User: The target is a redoxin domain-containing protein from Agaricales: MESLTGCGAPGIGVPGAFTTPCNAHLPGYIENYDKFKEKGVNEIYVFAVNDAFVMKAWKEKLAPNGTPIHFIADDKGAFVGSIGLIFDASGLLGGPRSKRFAIVTDGDKAVSVAVEEAPPNVTVTGAEAVLATL

The starting minibinder is: GLTDNERWQELVERGDSAPLQRFALFMRLIEEARRRRAQGDPEEVQRHLLREFARGYAESPAIGELRADHTFYDADLSEPLIPLSVAEAERRRQ

The two are predicted to dock like this:
Amino acid sequence: MESLTGCGAPGIGVPGAFTTPCNAHLPGYIENYDKFKEKGVNEIYVFAVNDAFVMKAWKEKLAPNGTPIHFIADDKGAFVGSIGLIFDASGLLGGPRSKRFAIVTDGDKAVSVAVEEAPPNVTVTGAEAVLATL
Amino acid sequence: GLTDNERWQELVERGDSAPLQRFALFMRLIEEARRRRAQGDPEEVQRHLLREFARGYAESPAIGELRADHTFYDADLSEPLIPLSVAEAERRRQ
Repeated sequence: MESLTGCGAPGIGVPGAFTTPCNAHLPGYIENYDKFKEKGVNEIYVFAVNDAFVMKAWKEKLAPNGTPIHFIADDKGAFVGSIGLIFDASGLLGGPRSKRFAIVTDGDKAVSVAVEEAPPNVTVTGAEAVLATL
Repeated sequence: GLTDNERWQELVERGDSAPLQRFALFMRLIEEARRRRAQGDPEEVQRHLLREFARGYAESPAIGELRADHTFYDADLSEPLIPLSVAEAERRRQ
């Protein structure tokens, strides 16, 4: 396994801010941020199909003392849709949402990928699982 | 059949997947937009993103099919990070 170059960046997609599985998913990344940095990660990004006001409030709830992790609103779902990681969450969340995924990039290349088979589950996309692949 | 996870892992192993190239390009563009936004010059950020987007076209034609309405909002910022397609950014420059 090749080491990341210090330009590594996990991009984490989640179905929705404030939902129980997403609230359980992100603390591992927040708590283990320094371990990711030791492995050559430069930045960590979280994406959701939510507006920016929701994402801001969610970041403050999850990390009241702050976090270097960047929370990004893909409010129209255009980004996750363009890469094929969107699903119909109309029954629970009222519209299309991001699947749960973790894609690690290093510079211009994706170097690992994990996609949950069921969006409410946090297994292969959890912080410890992703950290173990680095 | 393959699981979704296995399917995506095969795309990473191939190394030439358009969706993954698109993801990597946008991750880099988001990072650059954040860096340049801290300098407080929205027009310079737009010009930089246009140049990087055009470079991505030259290196991977599949990236050039991205839609014009790709935008992002950083939770810590009040304005969009990646507002425009190359074509729309070029029109605004004129």

Where do they meet?

Advisor: Binder helix 1 lies along the target strand around Val113. Helix 2 covers a hydrophobic patch including target Phe47, Phe79 and Ile103, and a binder strand pairs with target Phe71 to Ala73. All structures and outcomes here are computed predictions, unverified by measurement.

User: Assess whether the binder mutations T3I+Q9M+D76G damage binding.

Advisor: They do; predicted binding suffers badly, and no reliable pose emerges. The variant gives up Thr3's hydrogen bond to target Glu117 and Asp76's salt bridge to target Lys59, and replaces Gln9 beside target Val113. Losing polar anchors at both ends may be responsible.

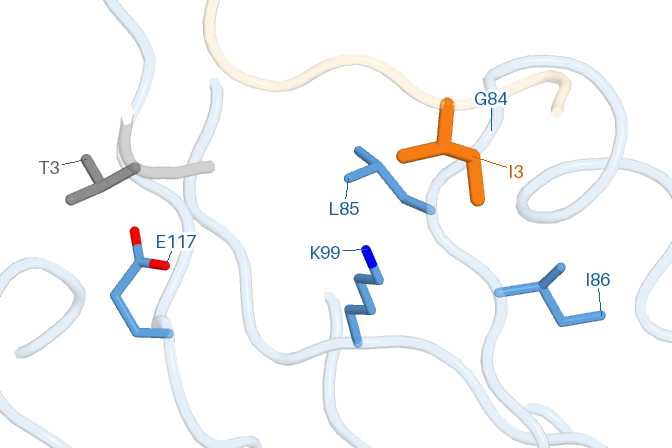
T3I laid onto the earlier pose near target Lys99 and Glu117, with the old side chain gray, the new orange and target residues blue. These views use one predicted model apiece and draw its polar contacts as dashes; the description keeps to bonds found in a majority of the models.

User: Which direction does binding move with W8M+I30L+F72I?

Advisor: Downward, in the prediction. Met8 loses the tryptophan's contact with target Leu85, Leu30 misses target Phe47, and Ile72 trades target Phe79 for Asp74. Thinner hydrophobic packing is a plausible cause.

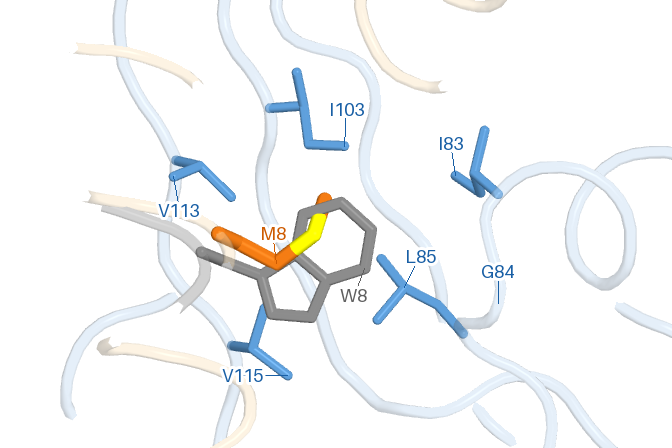
W8M beside target Leu85, Val113 and Val115.

User: Say whether I30L+L66F+D74E raises binding.

Advisor: It doesn't; predicted binding is flat. This time Leu30 keeps both target Tyr45 and Phe47. Phe66, in a loop, packs against target Ala78 and Ser82, and Glu74 hydrogen-bonds to target His70, without net benefit.

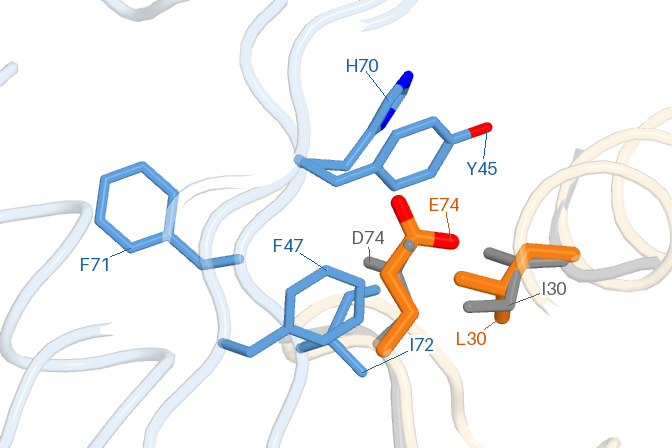
D74E and I30L with target Tyr45, Phe47, His70 and Ile72.

User: Gain, loss or no change from D4T+F23E+F26M?

Advisor: A large predicted loss, with no dependable pose. Binder Phe23 normally nestles among target Phe47, Phe79, Ile83, Phe101 and Ile103, where burying a charged glutamate would likely be costly. The variant also removes Asp4's salt bridge to target Lys99 and Phe26's ring against target Phe79, so blame may be shared.

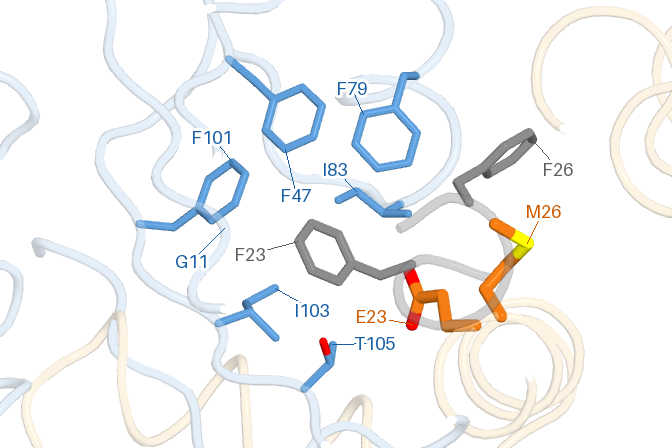
F23E and F26M laid onto the earlier pose near target Phe47, Phe79 and Ile103.

User: Would T3R+Y73V disrupt binding?

Advisor: Yes, severely, according to the model, which cannot place the binder confidently. Arginine replaces the threonine bonded to target Glu117. Binder Tyr73 pairs its backbone with target Ala73 and packs against target Ala52 and Asp75, a reach valine probably lacks.

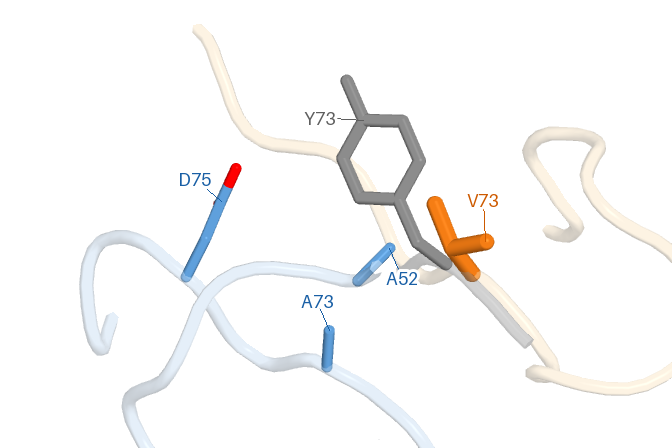
Y73V near target Ala52, Ala73 and Asp75.

User: Assess whether F72A damages binding.

Advisor: It doesn't; predicted binding is stable. Alanine loses the ring's contacts with target Ile72 and Phe79, while binder Phe26 picks up target Phe47. The ring at 72 appears dispensable.

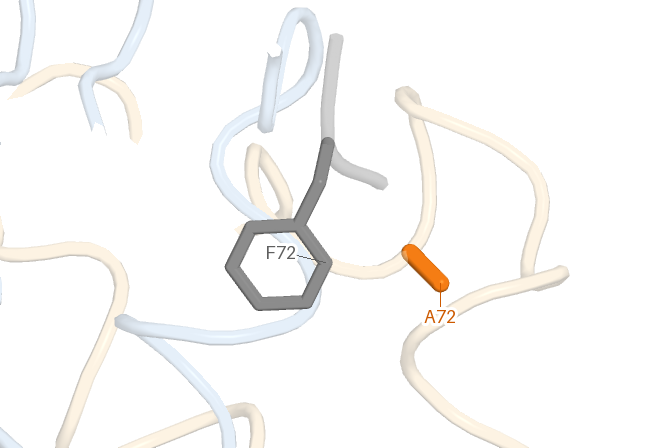
F72A, with the old binder laid onto the new pose and no target residue close enough to draw.

User: Which way does binding move with I30S+A75L?

Advisor: Downward, as modelled. The small, polar Ser30 keeps target Tyr45 but loses Phe47. Leu75 loses alanine's packing against target Met55, Lys56 and Phe71, along with its backbone bond to Phe71. Binder Tyr73's backbone pairing goes too, suggesting that leucine's bulk pries the strands apart.

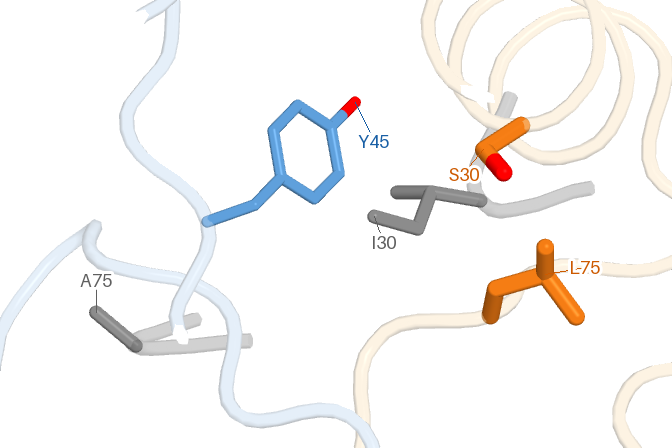
A75L and I30S with target Tyr45, the old binder laid onto the new pose.

User: Say whether E59N raises binding.

Advisor: It does in the prediction, and this variant becomes the baseline. Neither residue at this helix 3 position touches the target consistently, and binder Glu31 loses a hydrogen bond to target Asn42, so the contacts don't explain the gain.

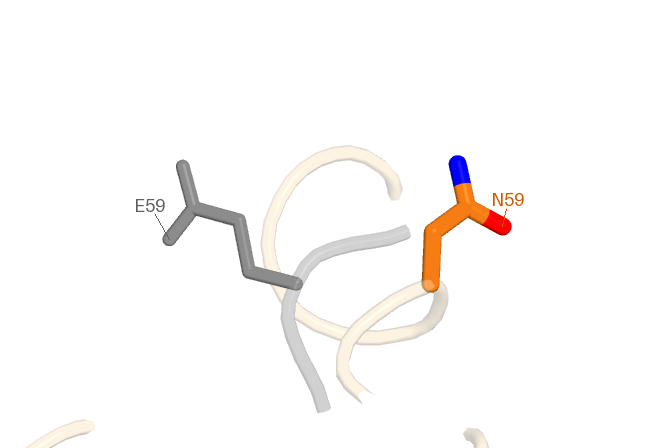
E59N, with the old binder laid onto the new pose and no target residue within drawing range.

User: Gain, loss or no change from Q9W+A24V?

Advisor: A large computed loss. Trp9 only grazes target Val113 and Val115, while Val24 adds target Ala110 to its contacts with Asp108 and Lys109. Meanwhile binder Thr3 lets go of target Glu117, and binder Asp4 loses its salt bridge to target Lys99. The added bulk may displace the start of helix 1.

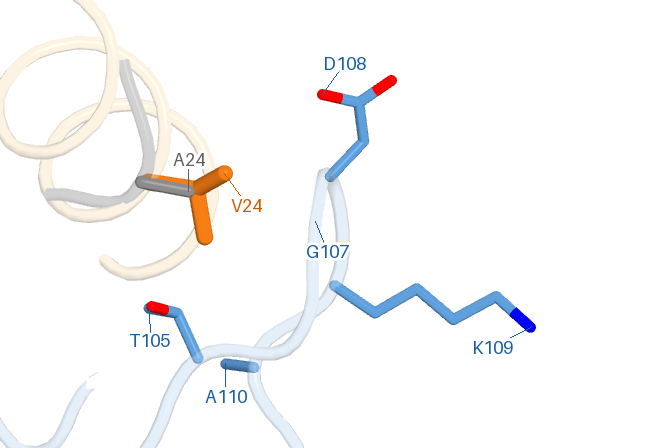
A24V beside target Asp108, Lys109 and Ala110.

User: Would H70I+F72L disrupt binding?

Advisor: No, it enhances predicted binding and becomes the baseline. Binder His70 touches only target Ala78, whereas isoleucine also reaches target Phe79. Leu72 keeps target Ile72 and Phe79 and adds Asp74. Aliphatic side chains seem to suit this greasy edge, though neither mutation can be credited alone.

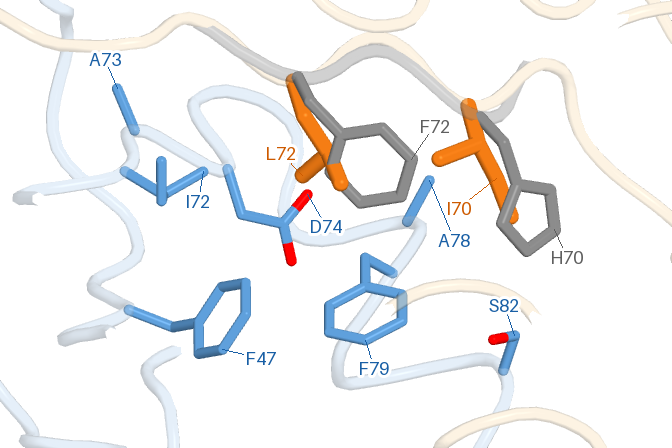
H70I and F72L with target Ile72, Asp74, Ala78 and Phe79.

User: Assess whether Q9R+F23W+Y73E damages binding.

Advisor: It does; predicted binding suffers. Arg9 makes no lasting contact. Trp23 stays in the hydrophobic patch but loses target Thr105, and neighboring binder Leu20 and Arg22 lose packing, perhaps through crowding. Glu73 keeps the backbone pairing but leaves target Asp75, whose charge could repel it.

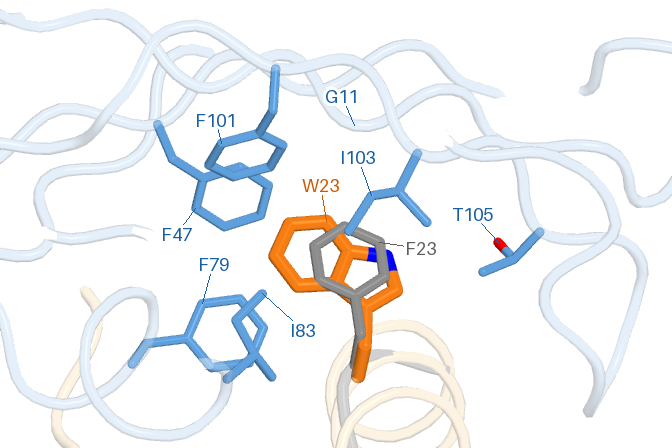
F23W among target Phe79, Ile83, Phe101, Ile103 and Thr105.

User: Where does binding go with V12L+N59E+R92L?

Advisor: Upward, in the prediction, making this the baseline. Leu12 keeps valine's contacts with target Val111 to Val113 and extends to Ala110, while binder Gln9 gains a hydrogen bond to the target Val113 backbone. Positions 59 and 92 have no stable target contact, and 59 returns to its original glutamate. Fuller packing at 12 is a plausible but unisolated cause.

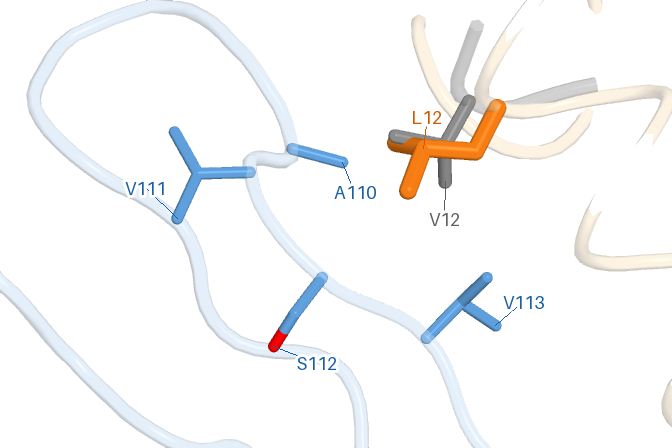
V12L along target Ala110 to Val113.

User: Say whether D74H raises binding.

Advisor: It doesn't; it lowers predicted binding. The binder's new histidine keeps target Ile72 and adds packing and a hydrogen bond with target His70, so the contacts don't account for the drop. Since glutamate was tolerated in an earlier variant, this position may prefer an acid.

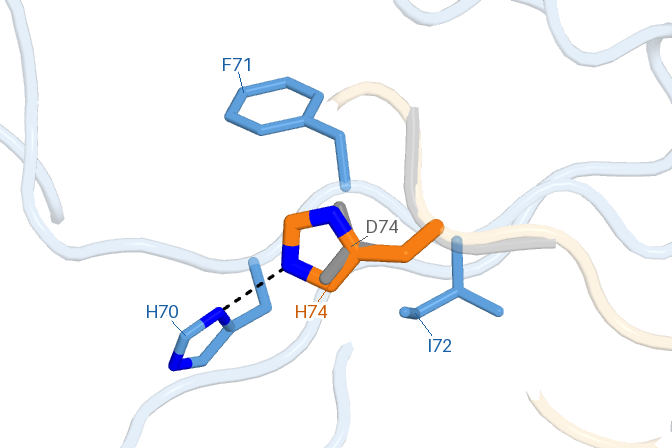
D74H beside target His70, Phe71 and Ile72.

User: Gain, loss or no change from W8Y+L20F+I82L?

Advisor: A predicted gain, and it becomes the baseline. Tyr8 retains tryptophan's packing against target Leu85, Val113 and Val115, and adds hydrogen bonds to the target backbone at Ile83 and Gly84. Phe20 keeps target Ile103 and Ala110 and also reaches Val113. Leu82 sits off the interface. The two aromatics may share the benefit.

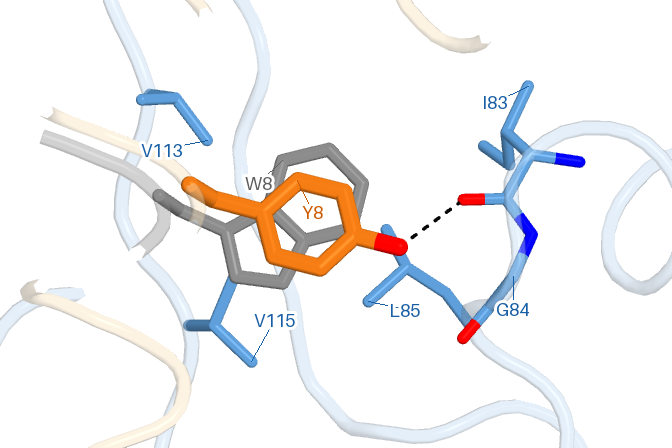
W8Y with target Ile83, Gly84, Leu85, Val113 and Val115.

User: Would D4E+R22M+F23L disrupt binding?

Advisor: Yes, modelled binding is badly disrupted. Glu4 preserves the salt bridge to target Lys99, but Met22 loses arginine's hydrogen bond to the target Ser82 backbone, and Leu23 no longer reaches target Phe101. An underfilled pocket and the missing bond could both matter.

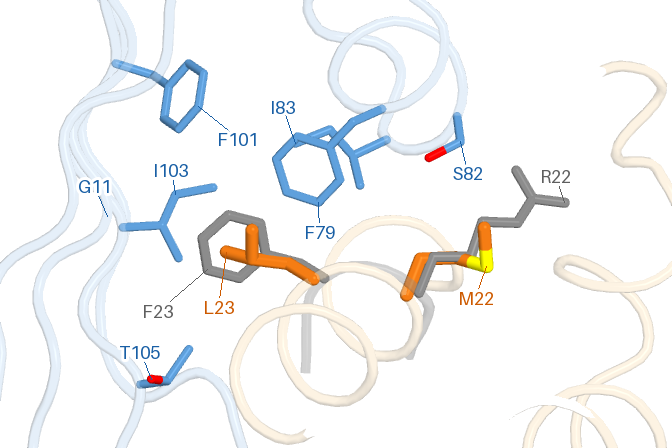
F23L and R22M near target Phe79, Ser82, Ile83 and Phe101.

User: Assess whether N5Q+L12Y+D69W damages binding.

Advisor: It does; predicted binding falls sharply. Gln5 and Tyr12 add hydrogen bonds to the target backbone at Val113 and Val111 respectively, while Trp69, like the aspartate, only brushes target Ala78. However, Tyr12 loses target Ser112 and binder Thr3 loses target Glu117, so the larger side chains may shift helix 1.

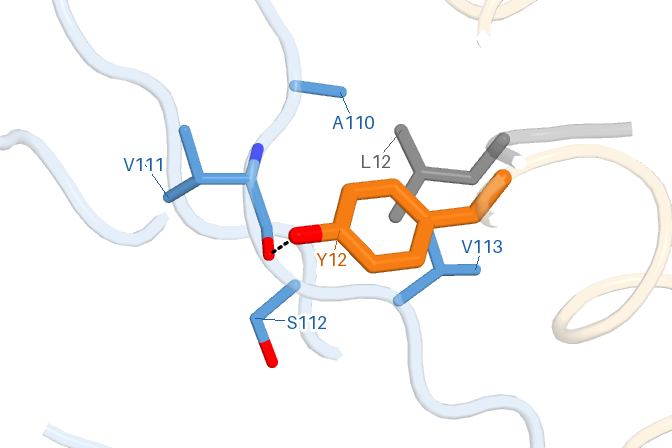
L12Y along target Ala110 to Val113.

User: Which design is best overall?

Advisor: The one carrying W8Y+V12L+L20F+H70I+F72L+I82L+R92L, with a confidently modelled interface and predicted binding far better than the start: GLTDNERYQELLERGDSAPFQRFALFMRLIEEARRRRAQGDPEEVQRHLLREFARGYAESPAIGELRADITLYDADLSEPLLPLSVAEAERLRQ

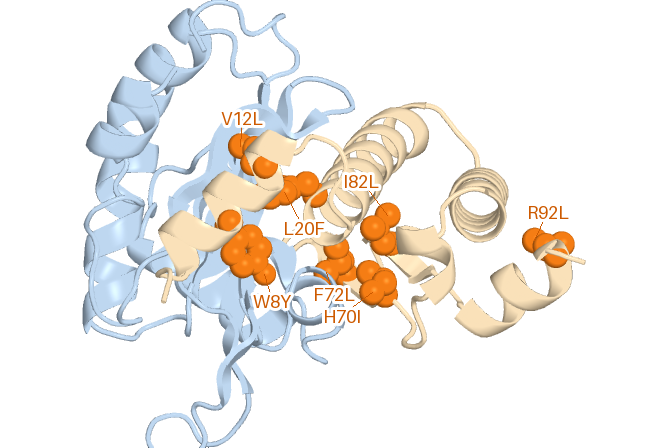
The final complex, target pale blue and binder pale orange, with side chains that differ from the start as orange spheres.

User: What does this target want from a binder?

Advisor: The predictions favor a close-fitting hydrophobic center with polar anchors around it, though most evidence comes from combined mutations.

On binder helix 2, they favor Phe23 against target Phe79, Ile83, Phe101 and Ile103, flanked by Phe20 and an aliphatic residue at 30, with Arg22 bonding to the target Ser82 backbone. On helix 1, they favor Tyr8, which both packs and hydrogen-bonds, and Leu12 along the target strand. Just ahead of these, binder Thr3 and Asp4 hold target Glu117 and Lys99.

Along the binder strand and the following loop, they favor aliphatic residues at 70 and 72, tyrosine at 73, an acid at 74, a small alanine at 75, and Asp76 facing target Lys56 and Lys59.

They disfavor variants that replace Phe23 or Tyr73, remove the polar anchors, put histidine at 74, or add bulky side chains at 9 or 75 or an aromatic at 12. Extra contacts alone do not ensure better predicted binding.